# Side-chain substitutions in a minibinder against ribonuclease VapC

The target is ribonuclease VapC from the PVC group.

Target sequence: MTASGVSLVDANVWLALAVGTHFHHAPARSWFDGQLDGSCAFCRITQLALLRHLTNSKVMGSSDVQSQGQAWQTYENIRADPRVVYLDEPIGLTPVFKLLTHSSSPAHKQWTDAYLAAFAECLSLEVVTFDTGFKASPGQHVRLLTPNP

Starting binder: DEEIDPDNPADFEKLRRLKERLREGHFAFQAYMNLGDPERARRYLEASIRAHERIAEILRELAERYSGEFGERAAFQAEIFGLIAEDYREYLAR

A model of the two together, with the target as the first chain:
Amino acid sequence: MTASGVSLVDANVWLALAVGTHFHHAPARSWFDGQLDGSCAFCRITQLALLRHLTNSKVMGSSDVQSQGQAWQTYENIRADPRVVYLDEPIGLTPVFKLLTHSSSPAHKQWTDAYLAAFAECLSLEVVTFDTGFKASPGQHVRLLTPNP
Amino acid sequence: DEEIDPDNPADFEKLRRLKERLREGHFAFQAYMNLGDPERARRYLEASIRAHERIAEILRELAERYSGEFGERAAFQAEIFGLIAEDYREYLAR
Repeated sequence: MTASGVSLVDANVWLALAVGTHFHHAPARSWFDGQLDGSCAFCRITQLALLRHLTNSKVMGSSDVQSQGQAWQTYENIRADPRVVYLDEPIGLTPVFKLLTHSSSPAHKQWTDAYLAAFAECLSLEVVTFDTGFKASPGQHVRLLTPNP
Repeated sequence: DEEIDPDNPADFEKLRRLKERLREGHFAFQAYMNLGDPERARRYLEASIRAHERIAEILRELAERYSGEFGERAAFQAEIFGLIAEDYREYLAR
């Protein structure tokens, strides 16, 4: 694994890459084509999210929804690409995660974004996502992918 | 604005190199832990810790020099890198 820039890739980007008919497939593919070996990271949370999305008929549609075995094969096909790595949770995540999750409201939908933000901060990774609402920490690098024009 | 002081481009390059060092140290730490060599792994984690601490120092200096959104971002990031380094050192002390 190189020390060069590494991106923590949000599950919505992995899904767009994995599904050739996905609305965002072309922009995800265009971004991915430019990436260096070892530079596009999964973590446990994004792995789980991808597997859940692939097995969810509301996400995939009845004709394209995958079994769990198929979802694992899809994940492993992506992992076989030399650009793709898996990163274990870094030491130092918990205090950053706590710092980012002090809302006075329940804010139950912020947990995953804050986890990914804290993960990326620990290793100074760029977060890559299609989600315009991704809640980054102040000064954090986030690459927002946009649909084709 | 994410730019370092325009009159000192070395600060921009120094931060970039330190970020590369912190990742190098962390990945080497994991590799030597997987090979069963915790003494060498520890040295690499220490290198990553020192890079985090140095980044925090530089960011605190930028936060003192600049006001507004850039200075506030630098201060928040300095706190982040400091928290990470502190937690890493607590890990090593165990």

All structures and binding effects here are model predictions, and experiments might show otherwise.

## Helix 3 and the target's Pro138 loop

The first step makes Phe12→Leu, Glu24→Arg and Gln77→Lys in the starting binder, which serves as the reference. Phe12 has no stable contact, Glu24 touches target Ala3, and Gln77 hydrogen-bonds to target Glu121 and the Pro138 backbone. So modified, the binder is predicted to bind less readily, and the changes are dropped. Lys77 forms a salt bridge with Glu121 but gives up the backbone bond, while Arg24 leaves Ala3. No single substitution can be blamed.

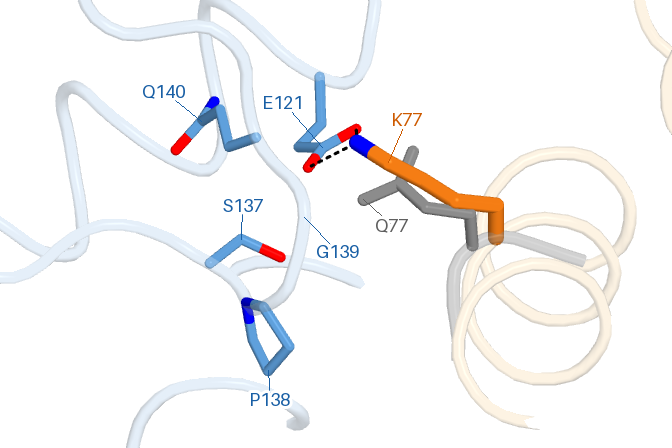
Gln77→Lys near target Glu121 and Pro138, with the old side chain gray, the new one orange and target residues blue. In every panel, a dashed line is a polar contact in that particular model; the description keeps to bonds found in a majority of the models.

Next come Phe29→Tyr, at a residue lying against target Ile91, and Arg73→Val, at one against target Pro138 and Gly139. Per the model, the pair probably enhances recognition, and it becomes the reference. Tyr29 only grazes Ile91, which binder Leu45 now reaches. Val73 keeps Pro138, whose nonpolar ring may suit a compact hydrocarbon neighbour.

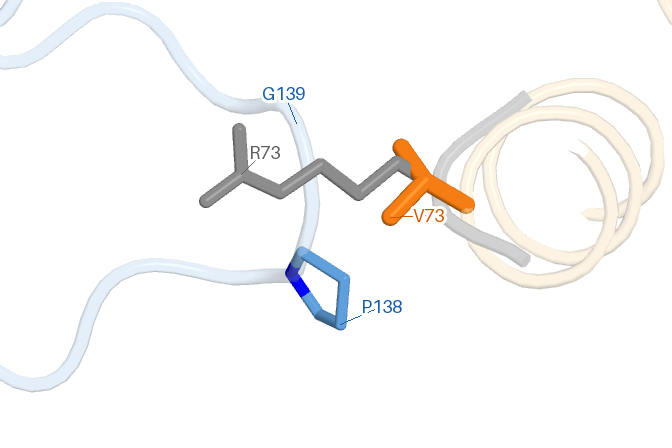
Arg73→Val beside target Pro138 and Gly139.

## The rings of helix 1 and the middle of helix 3

Phe27→Tyr alters a ring touching target Met1, Thr2, Ala3, Val6 and Leu87, while Leu83→Pro alters a contact with target Pro95. The probable effect is a large impairment, and the reference stands. Tyr27 retains only Leu87. Pro83 still meets Pro95, but binder Phe76 loses target Leu99 and Leu100, and Gln77 loses its bond to target Glu121. Proline may distort helix 3, and the added hydroxyl may fit poorly among nonpolar groups.

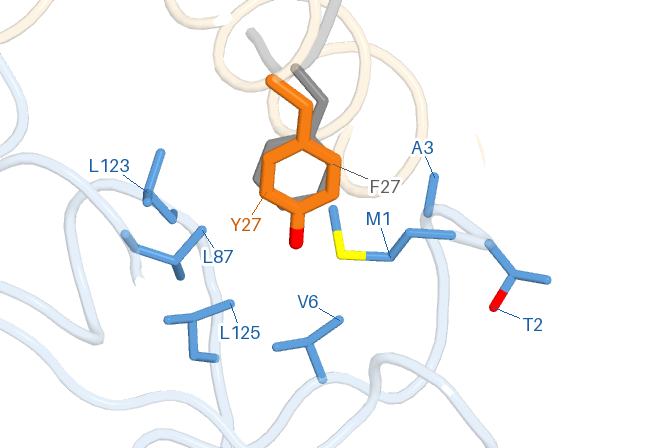
Phe27→Tyr near target Ala3, Val6 and Leu87.

The following step combines Arg23→Lys, His26→Phe and Gln77→Val. Arg23 bonds to the target backbone at Ala3 and Ser124, His26 rests on target Pro90 and Leu123, and Gln77 bonds to target Glu121 and Pro138. The variant is likely a far poorer binder and is discarded. No reliable complex emerges, so its contacts are unknown, though valine cannot supply the side-chain hydrogen bonds of Gln77.

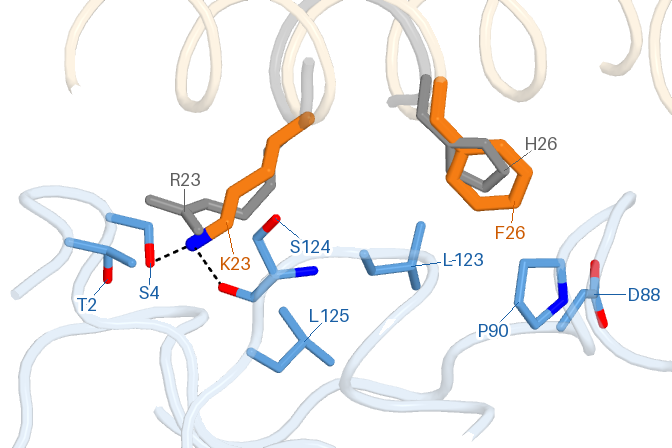
Arg23→Lys and His26→Phe near target Ser4, Pro90, Leu123 and Ser124.

His26→Phe is then paired with Ile84→Val, at a residue touching target Val96 and Cys122. With these, the modelled complex seems more tightly bound, and both are carried forward. Phe26 keeps Pro90 and Leu123, a nonpolar pair that plausibly favors phenylalanine. Val84 keeps only Cys122, and binder Gln30 gains target Leu87. The previous loss therefore probably arose at position 23 or 77.

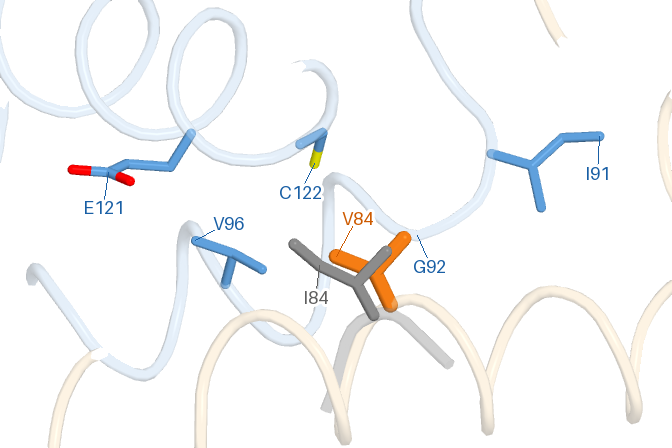
Ile84→Val near target Val96 and Cys122.

## The face of helix 3 and the flanks of helix 1

Tyr29→His, Phe76→Leu and Ile80→Val follow. On the target, Tyr29 touches Ile91, Phe76 spans Leu99, Leu100 and Pro138, and Ile80 meets Val96 and Glu121. The binder is now expected to bind much less readily, and all three are rejected. His29 leaves Ile91, Leu76 loses Leu100, and Val80 loses Glu121. The smaller helix 3 side chains may underfill this largely hydrophobic surface.

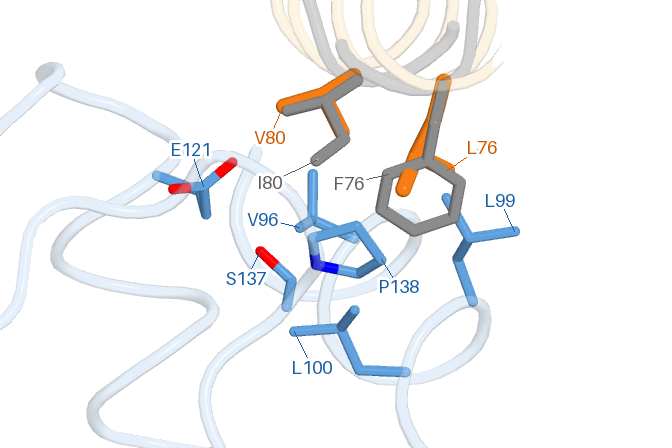
Phe76→Leu and Ile80→Val against target Val96, Leu99, Leu100 and Glu121.

Glu20→Val, Tyr29→Met and Asn34→His change residues that respectively touch target Ser4, touch Ile91 and graze Asp88. The model suggests improved recognition, making this the new reference. Val20 and His34 keep their predecessors' contacts, while Met29 has no persistent partner. Elsewhere, binder Phe26, Phe76 and Val84 gain target Asp88, Ser137 and Gly92, respectively, and Tyr88 loses its bond to the target Ile91 backbone. These mixed shifts do not clearly explain the gain.

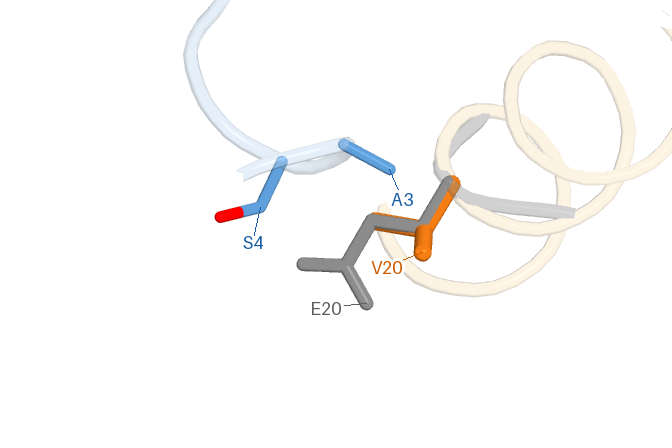
Glu20→Val beside target Ala3 and Ser4.

Gln30→Asn shortens a side chain that bonds to the target backbone at Tyr86 and Asp88, and Val73→Phe enlarges one resting on target Pro138. A severe impairment is predicted, and neither is kept. The binder cannot be placed with confidence. Asparagine may fall short of the backbone, or the rigid ring may crowd Pro138.

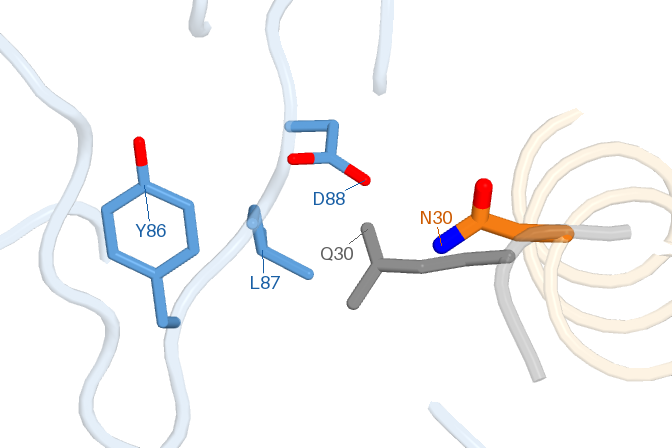
Gln30→Asn beside target Tyr86, Leu87 and Asp88.

## Positions 22 to 27 and the Glu121 contact

Arg23→Leu is tried with Gln77→Lys. Arg23 by now bonds to the target backbone at Ala3, Ser4, Leu123 and Ser124, while Gln77 still engages target Glu121 and Pro138. The variant is likely on par with the reference, which is retained. Leu23 nestles against target Val6, Leu123 and Leu125, and Lys77 forms its salt bridge with Glu121. Nonpolar packing and charge pairing may offset the lost hydrogen bonds.

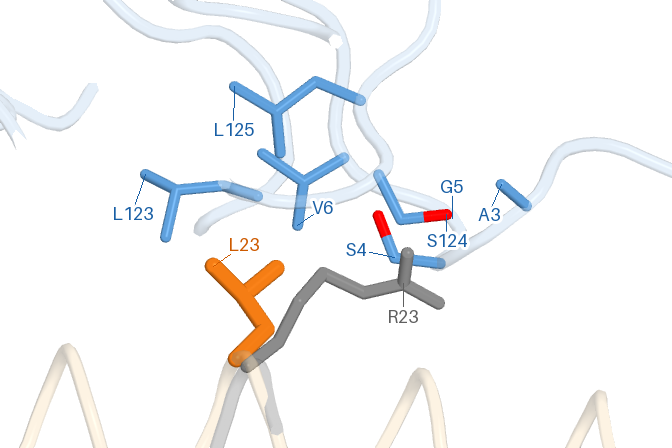
Arg23→Leu near target Val6, Leu123 and Leu125.

Glu24→Arg and Gln77→Lys return with Ile49→Ala. Glu24 touches target Ala3, Gln77 holds its two bonds, and Ile49 has no lasting target contact. The predicted complex seems just as tightly bound, so the reference is unchanged. Arg24 again leaves Ala3, and Lys77 again pairs with target Glu121. The first step's loss may thus reflect Phe12→Leu or the different background.

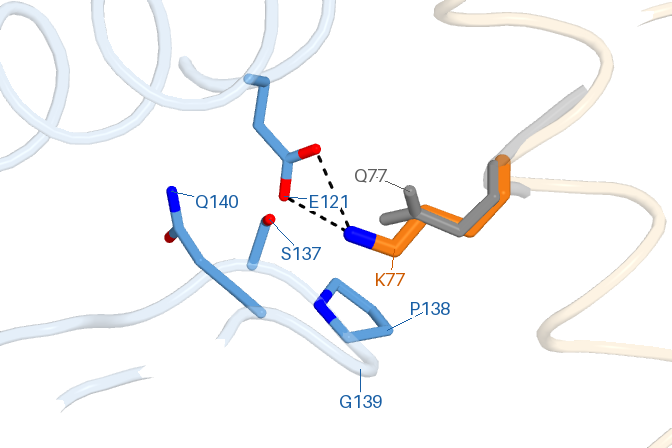
Gln77→Lys near target Glu121, Pro138 and Gly139.

Leu22→Val shortens a contact with target Leu123, and Phe27→Trp enlarges the ring set against target Ala3, Val6 and Leu87. The binder is now predicted to bind far less readily, and the pair is set aside. No dependable arrangement is found. Tryptophan may be too bulky, or valine, which also favors helices less, may not reach Leu123.

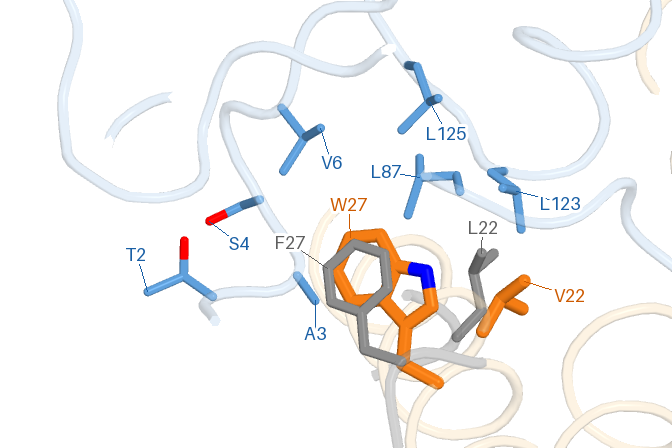
Phe27→Trp and Leu22→Val near target Val6, Leu87 and Leu123.

## The contact with target Leu99

Asp1→Asn and Gly25→Ala alter residues without stable target contacts, while Glu79→Gln alters one lying on target Leu99. Per the model, recognition probably remains intact, and the reference stays. Asn1 and Ala25 gain no partners. Gln79 still meets Leu99, suggesting that this contact does not need a charge.

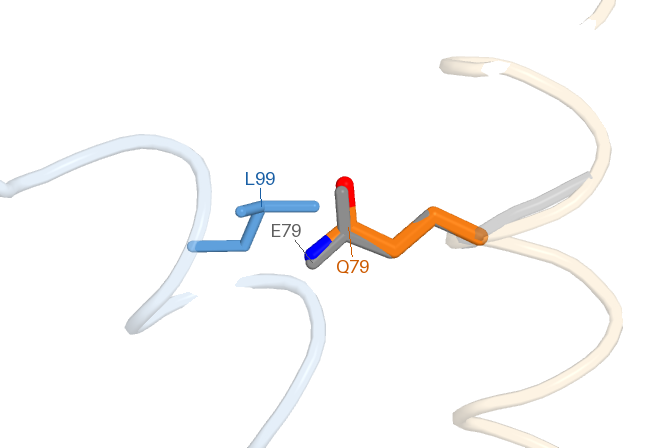
Glu79→Gln beside target Leu99.

Phe26→Met replaces a ring covering target Leu87, Asp88, Pro90 and Leu123, and Glu79→Asp shortens the neighbour of target Leu99. The computed result is a major impairment, and both are discarded. Met26 keeps only Pro90 and Leu123, Asp79 loses Leu99, and binder Gln30 loses its bond to target Tyr86. Reduced coverage at either site could be responsible.

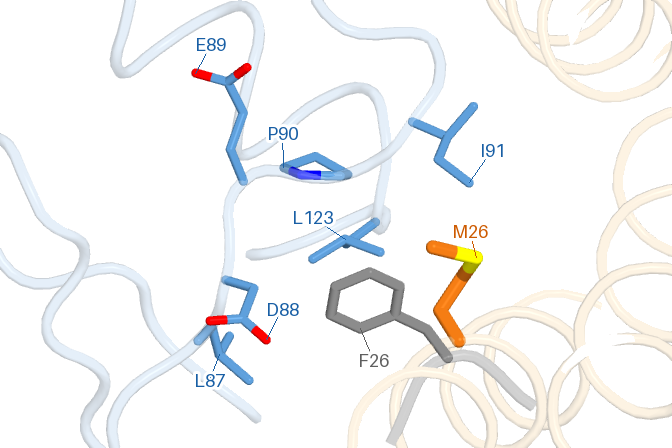
Phe26→Met near target Leu87, Asp88, Pro90 and Leu123.

Glu24→Arg, Gln77→Leu and Glu79→Asp together change the contacts with target Ala3, with Glu121 and Pro138, and with Leu99. This is likely a much weaker binder than the reference and is not pursued. Its placement on the target is uncertain. Since Arg24 has been tolerated before, suspicion falls on nonpolar Leu77 beside the Glu121 carboxylate, or on the short Asp79.

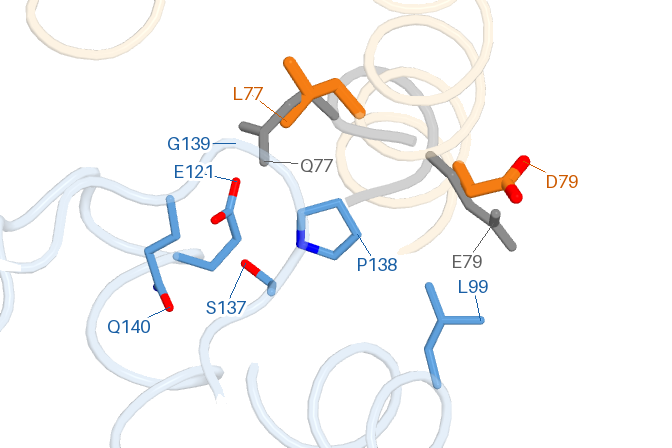
Gln77→Leu and Glu79→Asp near target Leu99, Glu121 and Pro138.

Glu79→Gln, at the contact with target Leu99, is combined with Val84→Thr, at a residue touching target Gly92 and Cys122. With these, the modelled complex seems far more loosely bound, and the reference holds. Gln79 keeps Leu99, but Thr84 loses Gly92. Because Gln79 was tolerated earlier, the likelier cause is threonine's hydroxyl at a site that suits hydrocarbon.

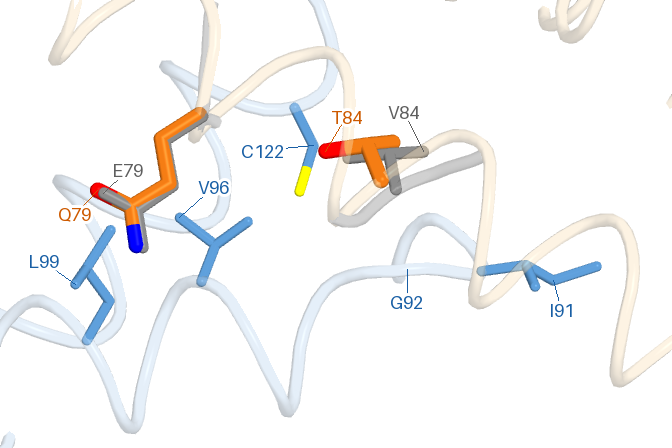
Val84→Thr and Glu79→Gln near target Gly92, Leu99 and Cys122.

## The interface as a whole

The best design carries Glu20→Val, His26→Phe, Phe29→Met, Asn34→His, Arg73→Val and Ile84→Val. It has a confidently modelled interface and is predicted to bind far better than the starting binder.

Final binder: DEEIDPDNPADFEKLRRLKVRLREGFFAMQAYMHLGDPERARRYLEASIRAHERIAEILRELAERYSGEFGEVAAFQAEIFGLVAEDYREYLAR

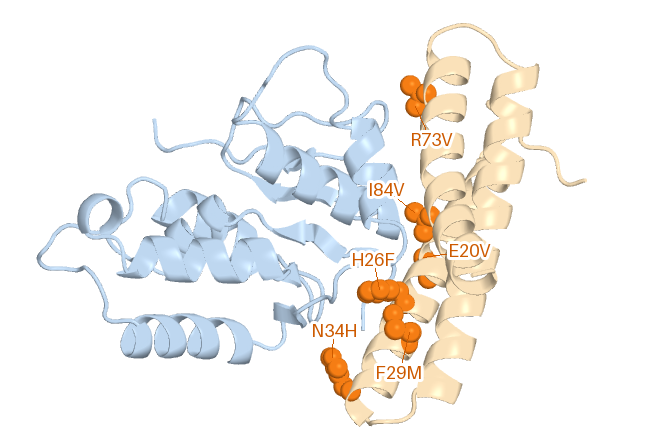
The final complex, with the target pale blue, the binder pale orange and side chains that differ from the start as orange spheres.

The predictions favor nonpolar packing from binder helices 1 and 3, supported by a few polar contacts, although substitutions made in groups leave individual roles tentative. On helix 1, they favor Leu22 against target Leu123, Phe26 over target Leu87, Pro90 and Leu123, and Phe27 against target Val6 and Leu87. Gln30 supplies the reach to bond with the target backbone, while position 23 accepts either arginine's hydrogen bonds or leucine's packing.

On helix 3, they favor compact Val73 at target Pro138, and Phe76, Ile80 and Leu83 over the target surface formed by Val96, Leu99 and Leu100. Position 84 suits valine beside target Cys122. Position 77 suits glutamine or lysine, able to engage target Glu121, and position 79 suits glutamate or glutamine, long enough to reach target Leu99.

The predictions argue against proline within helix 3, larger rings at 27, a ring at 73, a hydroxyl at 84, nonpolar residues at 77, and shorter or slimmer side chains at 22, 26, 30, 76, 79 and 80.